# Nanobody design against a Bryobacteraceae tetratricopeptide repeat protein

A methionine, with nonpolar neighbors and an arginine nearby, lies on the helical surface that this nanobody (VHH) is modelled to cover. The target is a tetratricopeptide repeat protein from Bryobacteraceae, or possibly one domain of it. Every structure and binding outcome here is computed, not measured.

Target sequence: MSRLEAVRALVAQDPTNSRIRFMLCMEYLGASDWQQAVSELKELLARDANYVAAYYQAGRASEELGEEDAARAFYRDGIDAARRTGDAHALSELQAALDILG

Starting nanobody: QVQLVESGGGLVQPGGSLRLSCVDSRSLVSISIANWYRQAPGKERELVAALFPDGAPIYADSVKGRFTISRDNAKNTVYLQMRDLKPEDTAVYYCNLYPEFGVRPSPWGQGTQVTVSS

Folding the sequences together gives this model.
């Protein structure tokens, strides 16, 4: 079973688990399947708006798709989530990504 | 060069215990989803356990209650404590790191062999 198929099996067993769905998103990102990654990250964030790392990865995937306005929106929403959750490391990463993008 | 080095495998009787270790030279353990996979002969790799940076674990159903994933951020090391080992746990075990704020998983290491036989 490939890494992707192994993670898909976990998602099927627990489809509302944000952490497992984030692992699936990371597999799509690793395969450069940016559209599938953004789709899964949006579903994750609709269920768990405080999953800070998901905003970062959605922004990165949106950049790869050439969708800079979407990427900026994800990074800004991620900064807000990092502040809400007190995640200073995530805040720093999200701010840096937004600054680079302009 | 970036490498993960797995160790701690060996030959053990059913019901026995082993602790696997995975050392990462990049110091990424603290910000990564740490994973253990295994691959039995002639089979595909399967996810065994994952540990998120906040300490939350995920386990495959086949190992729940028997295996514990953990990490020591100061040593850049991920562990898999295996208890009540069974013949079906026989496999090469691989660790992998997926930085939450990076986009690429670590390259595969050579793995460590676990053999459970009576």
């Amino acid at each position: 079973m490939s890494r992707l198929e192994a993670v898909r099996a976990l998602v099927a067993q627990d489809p509302t688990n944000s952490r497992i769905r984030f692992m699936l998103c990371m597999e799509y990102l690793g395969a450069s399947d940016w559209q599938q990654a953004v789709s899964e990250l949006k579903e994750l964030l609709a269920r768990d708006a405080n999953y800070v790392a998901a905003y970062y990865q959605a922004g990165r995937a949106s950049e790869e798709l050439g969708e800079e306005d979407a990427a900026r929106a994800f990074y800004r929403d991620g900064i807000d989530a990092a502040r809400r959750t007190g995640d200073a490391h995530a805040l720093s990463e999200l701010q840096a990504a937004l600054d680079i993008l302009g | 060069q970036v490498q993960l080095v797995e160790s701690g495998g060996g030959l053990v009787q059913p019901g026995g215990s082993l602790r696997l270790s995975c050392v990462d030279s990049r110091s990424l353990v603290s910000i990564s989803i740490a994973n253990w996979y295994r691959q039995a002969p002639g089979k595909e790799r399967e996810l065994v356990a994952a540990l998120f940076p906040d300490g939350a674990p995920i386990y495959a159903d086949s190992v729940k209650g028997r295996f514990t994933i953990s990490r020591d951020n100061a040593k850049n090391t991920v562990y898999l404590q295996m208890r009540d080992l069974k013949p079906e746990d026989t496999a090469v075990y691989y660790c992998n790191l997926y930085p939450e704020f990076g986009v690429r998983p670590s390259p595969w290491g050579q793995g460590t062999q676990v053999t459970v036989s009576s």

Numbering is sequential along each chain and follows no antibody scheme. All swaps are in the nanobody, and each variant is made from the best design so far and compared with it.

Variant 1. A56S+E100L+G102S+V103F changes CDR2 and CDR3. Ala56 lies against target Arg19, Glu100 rests on target Ala53, the backbones of Glu100 and Gly102 hydrogen-bond to target Gln57, and Val103 grazes target Arg60. Predicted binding is unchanged, so the starting design stays. Ser56 hydrogen-bonds to Arg19, Leu100 reaches target Phe22, and Phe103 meets target Arg60 and Glu64, while framework Leu47 leaves target Met23. Gains and losses may cancel.

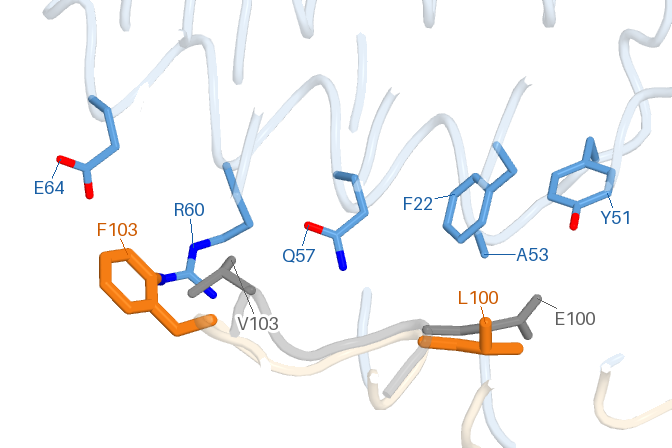
E100L and V103F near target Phe22, Ala53, Arg60 and Glu64, with old side chains gray, new ones orange and target residues blue. Here and below, any dashes link polar atoms that lie close in one sampled model; the discussion ignores those that don't recur across predictions.

Variant 2. G102S alone replaces the CDR3 glycine whose backbone bonds to target Gln57. The swap is predicted to improve binding and is carried forward. Ser102 makes the same bond, so the contacts do not explain the gain. A residue less flexible than glycine may steady the loop, though any such benefit is hidden among the other swaps of variant 1.

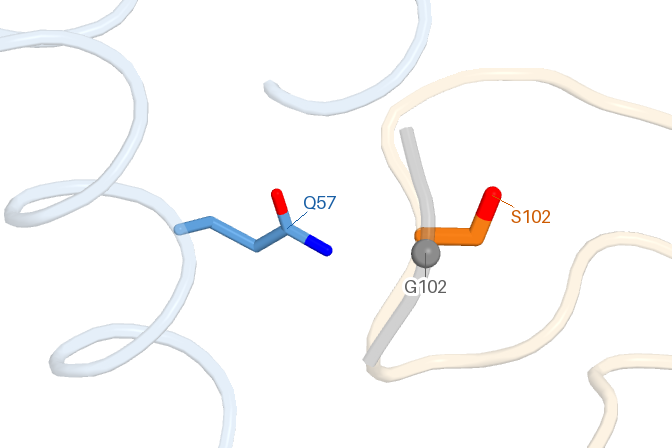
G102S beside target Gln57.

Variant 3. F101Q replaces a CDR3 ring nestled among target Ala53, Tyr56, His89, Ala90 and Glu93. Predicted binding is reduced. Gln101 touches only Tyr56 and Glu93, suggesting that a slim polar side chain fills this pocket poorly.

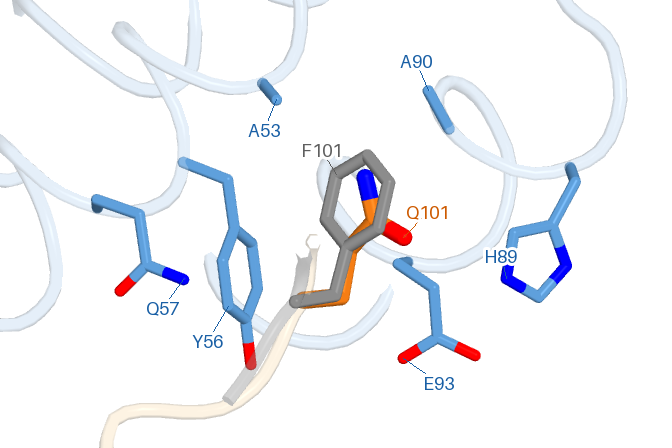
F101Q among target Ala53, Tyr56, His89, Ala90 and Glu93.

Variant 4. D54T changes the CDR2 aspartate that forms a salt bridge with target Arg19. This is expected to reduce affinity. Thr54 and its neighbor Ala56 make backbone hydrogen bonds to Arg19, but these apparently cannot replace the charge pair.

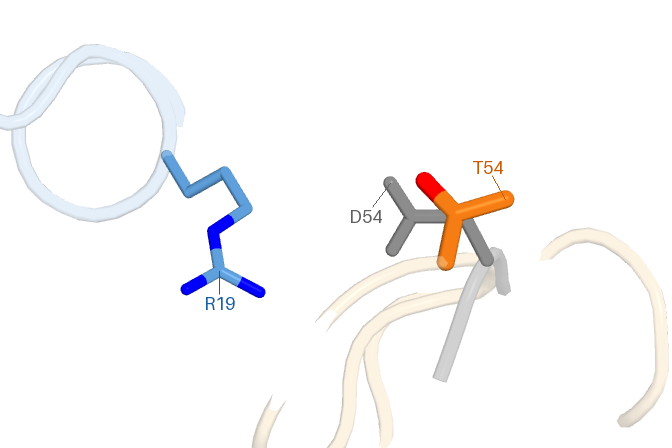
D54T beside target Arg19.

Variant 5. In F52M, the outgoing CDR2 phenylalanine lies against target Arg19 and Met23. The swap is predicted to impair binding. Met52 keeps Arg19 but loses Met23, probably because a flexible chain cannot cover both as a flat ring does.

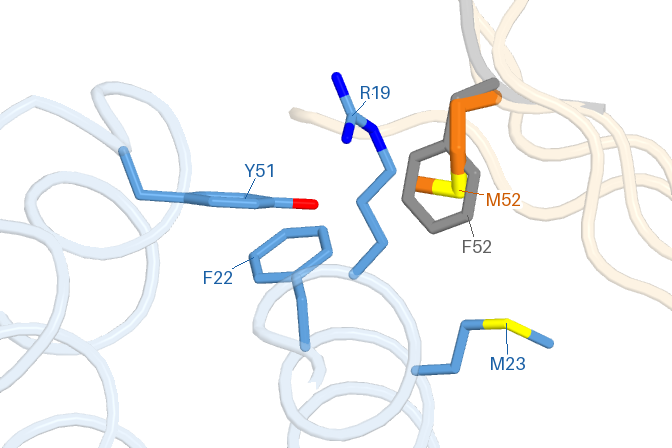
F52M near target Arg19 and Met23.

Variant 6. Y59F+Y98N+S102A+V103S spans CDR2 and CDR3. Tyr98 rests on target Met26 and hydrogen-bonds to its backbone, and Ser102 bonds to target Gln57. Tyr59 only brushes target Leu10 and Gln13, as Val103 does target Leu29, Gly30, Gln57 and Arg60. No change in affinity is expected, and the set is dropped. Asn98 hardly reaches Met26, while Ala102 keeps the backbone bond. Neither the ring at 98 nor the hydroxyl at 102 seems essential in this combination.

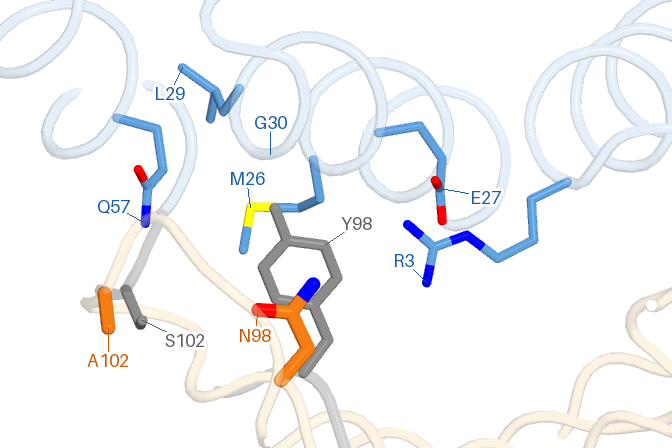
Y98N and S102A near target Met26 and Gln57.

Variant 7. F101V returns to the ring held by target Ala53, Tyr56, His89, Ala90 and Glu93. Predicted binding is reduced. Val101 loses Ala90, and nanobody Tyr98 loses its bond to target Met26. Together with the glutamine result, this suggests that the pocket needs size and shape as well as nonpolar character.

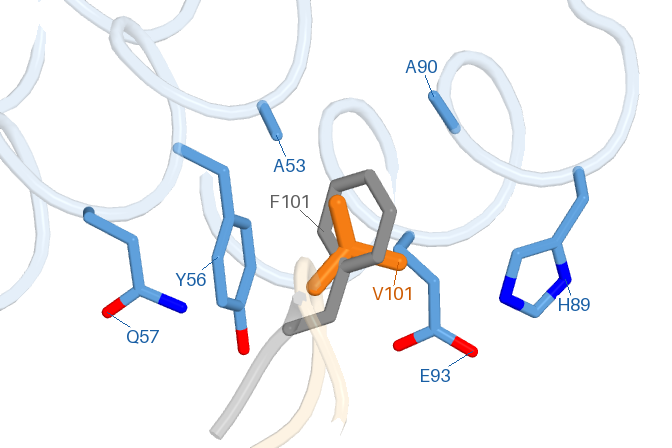
F101V among target Ala53, Tyr56, His89 and Ala90.

Variant 8. I58S+Y98R+P99R+P105R combines a CDR2 swap with three CDR3 arginines. Ile58 contacts target Leu10 and Ile20, Tyr98 sits on target Met26, and Pro99 and Pro105 skim target Met26 and Arg3, respectively. The set is expected to enhance affinity and becomes the best design so far. Arg98 retains the Met26 contacts, and both it and Arg105 form salt bridges with target Glu27. Arg105 also lies against target Gly30 and Arg3, despite the latter's like charge. Ser58 keeps only Ile20, Arg99 makes little contact, and framework Leu47 gains target Ala6 and Val7. Pairing with Glu27 is a plausible cause, but no single swap can be credited.

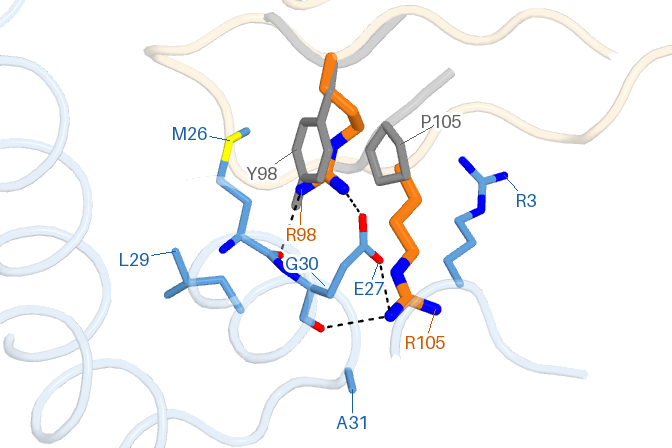
Y98R and P105R near target Arg3, Met26, Glu27 and Gly30.

Variant 9. F52L puts leucine in place of the ring on target Arg19 and Met23. It is predicted to impair binding severely. No reliable bound arrangement emerges, so new contacts cannot be described. As with methionine, an aliphatic side chain seems a poor substitute for the ring.

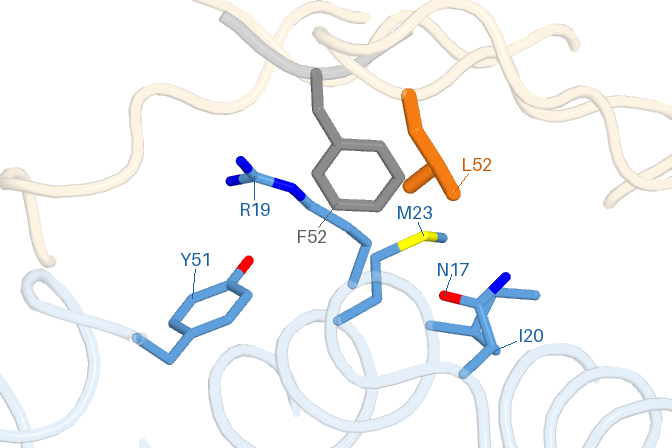
F52L near target Arg19, Ile20 and Met23.

Variant 10. Y59F, now on its own, removes the hydroxyl from a CDR2 residue whose backbone bonds to target Gln13. Predicted binding is unchanged, and Tyr59 stays. Phe59 keeps the bond, which needs no hydroxyl.

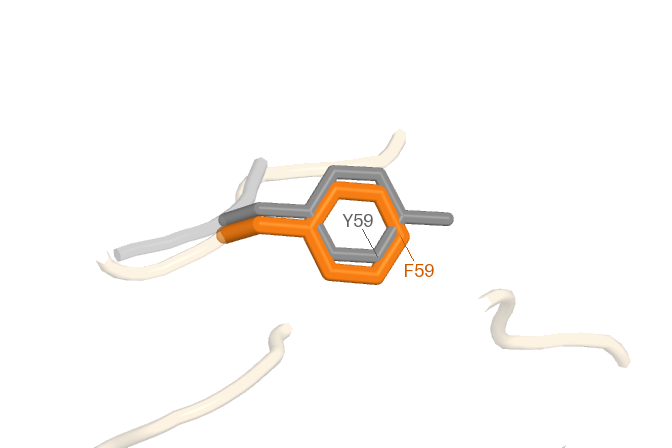
Y59F, with no target residue close enough to be drawn.

Variant 11. S106Y enlarges a CDR3 residue that hydrogen-bonds through its backbone to target Arg3. Expected affinity holds level, and the swap is not kept. Tyr106 makes the same bond, and its ring finds no additional partner.

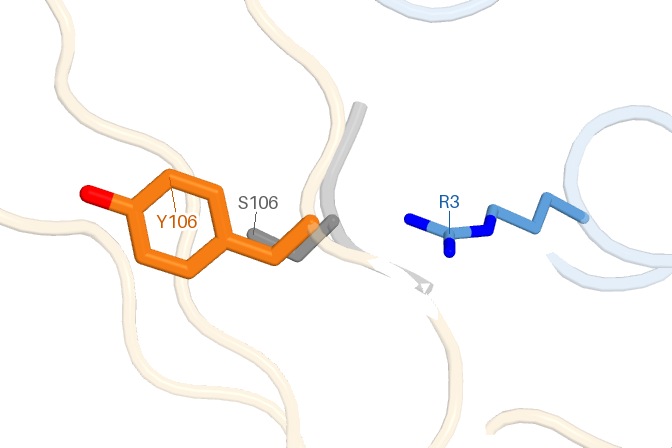
S106Y beside target Arg3.

Variant 12. N96E changes an asparagine at the base of CDR3 that hydrogen-bonds to target Arg3. Predicted binding is improved, and the swap is carried forward. Glu96 lies against Arg3 and forms a salt bridge with it. That pairing likely outweighs both the nearby like charge of target Glu27 and the loss of nanobody Arg98's bond to the target Met26 backbone.

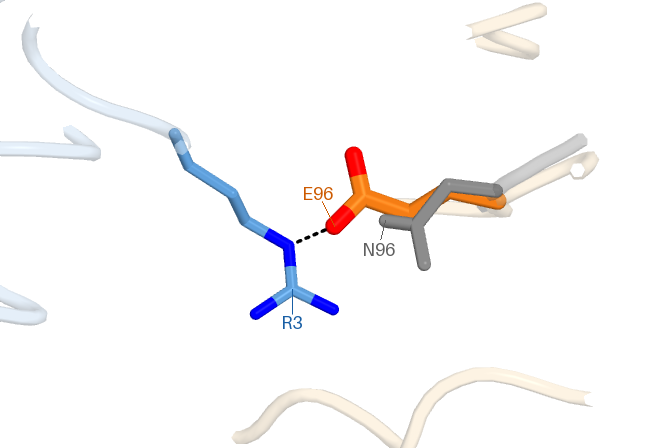
N96E beside target Arg3.

Variant 13. A56P alters the CDR2 alanine resting on target Arg19. The swap is predicted to leave binding about the same and is set aside. Pro56 makes only glancing contact, while nanobody Asp54 gains a backbone hydrogen bond to Arg19, which may compensate.

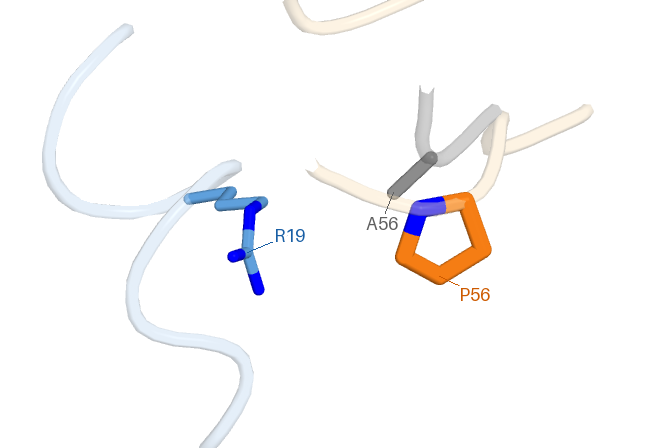
A56P beside target Arg19.

Variant 14. E100K reverses the charge of a CDR3 residue that lies on target Phe22 and Ala53 and bonds through its backbone to target Gln57. Expected affinity falls sharply. Lys100 keeps only the backbone bond. Elsewhere, nanobody Ile33 leaves Phe22, Phe101 leaves Ala53, and Asp61 loses a hydrogen bond to target Gln13. Since leucine was tolerated within variant 1, the trouble is probably lost packing or added positive charge, more than the missing acid.

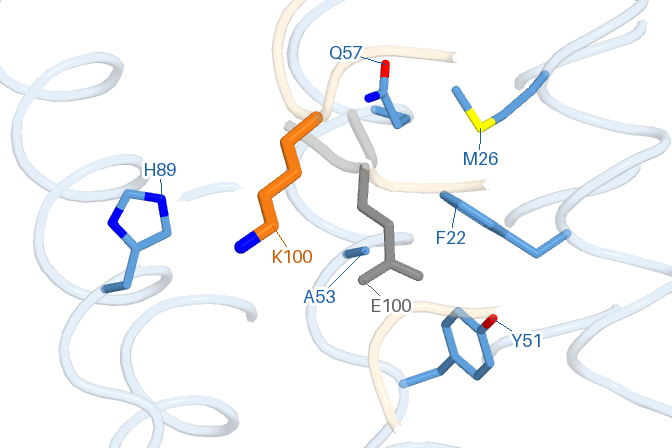
E100K near target Phe22, Ala53 and Gln57.

Variant 15. R99Y replaces a CDR3 arginine at the fringe of target Met26 and Gln57. Predicted binding is greatly reduced, and the model cannot place the nanobody with confidence. Such faint contacts do not explain the loss, although the swap could disturb the loop's shape.

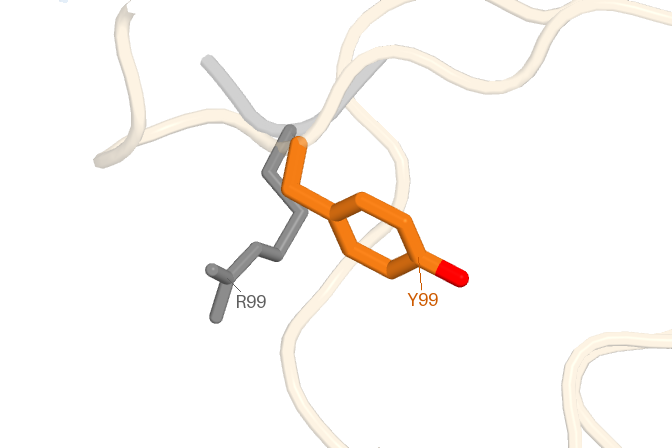
R99Y, with no target residue near enough to be shown.

Variant 16. D54F+E100P+F101R+V103F changes the salt-bridge partner of target Arg19, the residue on target Phe22 and Ala53, the ring in the target Tyr56 pocket, and the valine against target Arg60. The set is predicted to impair binding heavily. Phe54 scarcely reaches Arg19, and Pro100 keeps only its backbone bond to target Gln57. Arg101 pairs with target Glu93 but gives up Ala53, His89 and Ala90, while Phe103 adds target Leu29 and Trp34. The losses at 54 and 101 echo earlier single swaps, but the blame cannot be divided.

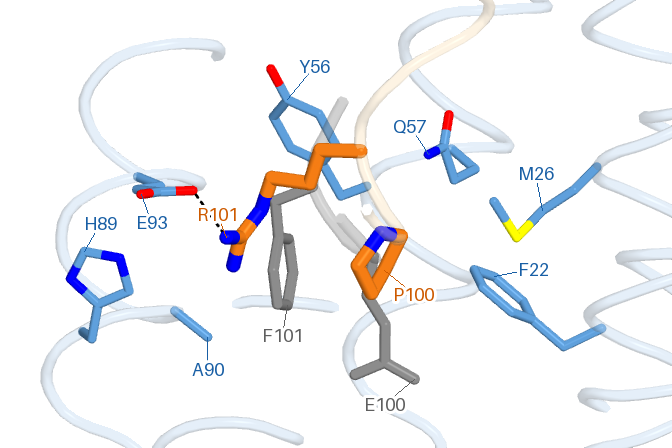
F101R and E100P near target Phe22, Tyr56, Gln57 and Glu93.

Variant 17. F52Y+D54E+Y59A+S106A alters the ring on target Arg19, Ile20 and Met23, the aspartate paired with Arg19, and the residues whose backbones bond to target Gln13 and Arg3. A large drop in affinity is expected, and no dependable complex is found. The sensitivity of positions 52 and 54 makes even these conservative swaps suspects, though none is isolated.

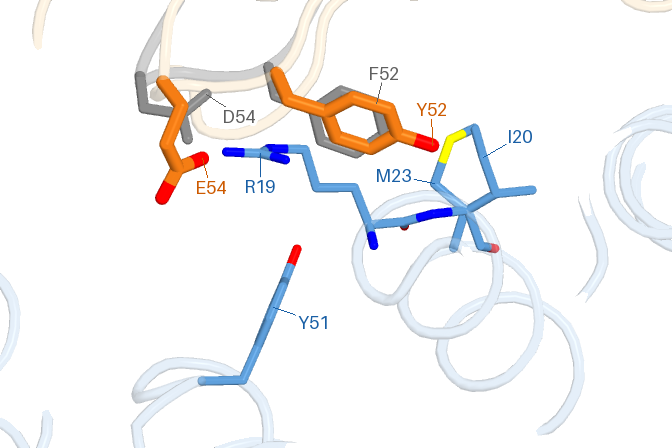
F52Y and D54E near target Arg19, Ile20 and Met23, with the variant laid onto the earlier design's pose.

Variant 18. F101Y adds a hydroxyl to the ring among target Ala53, Tyr56, His89, Ala90 and Glu93. Predicted binding is unchanged, so Phe101 remains. Tyr101 keeps these contacts and hydrogen-bonds to the Ala53 backbone, while nanobody Phe52 loses target Ile20. The aromatic ring appears to be what the pocket needs.

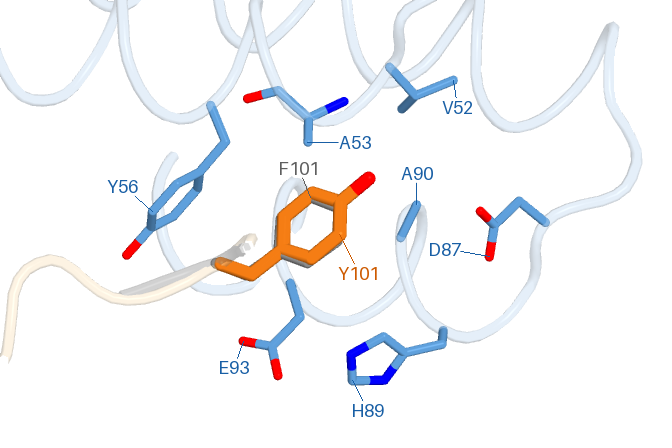
F101Y among target Ala53, Tyr56, His89, Ala90 and Glu93.

The best design overall is variant 12, which carries I58S+N96E+Y98R+P99R+G102S+P105R. Its interface is modelled with confidence, and its predicted binding is greatly improved over the start.

Final nanobody: QVQLVESGGGLVQPGGSLRLSCVDSRSLVSISIANWYRQAPGKERELVAALFPDGAPSYADSVKGRFTISRDNAKNTVYLQMRDLKPEDTAVYYCELRREFSVRRSPWGQGTQVTVSS

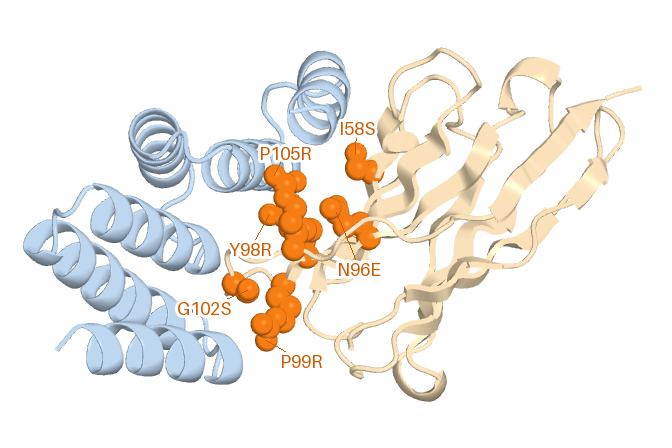
The final complex, with the target pale blue, the nanobody pale orange and side chains that differ from the start as orange spheres.

The predictions favor two aromatic anchors on the nanobody: phenylalanine at 52, across target Arg19, Ile20 and Met23, and phenylalanine or tyrosine at 101, in the pocket beside target Tyr56 and His89. They also favor matched charges, with Asp54 facing target Arg19 and Glu96 facing target Arg3. Arg98 and Arg105 face target Glu27, though their support comes only from a combined swap. In CDR3, serine is preferred to glycine at 102, position 100 seems to need a side chain that rests on target Phe22 and Ala53, and Arg99 is worth keeping despite its slight contact. Positions 56, 59 and 106 accept the single swaps tried without predicted gain. The models argue against nonaromatic residues at 52 or 101, loss of the acid at 54, lysine at 100 and tyrosine at 99.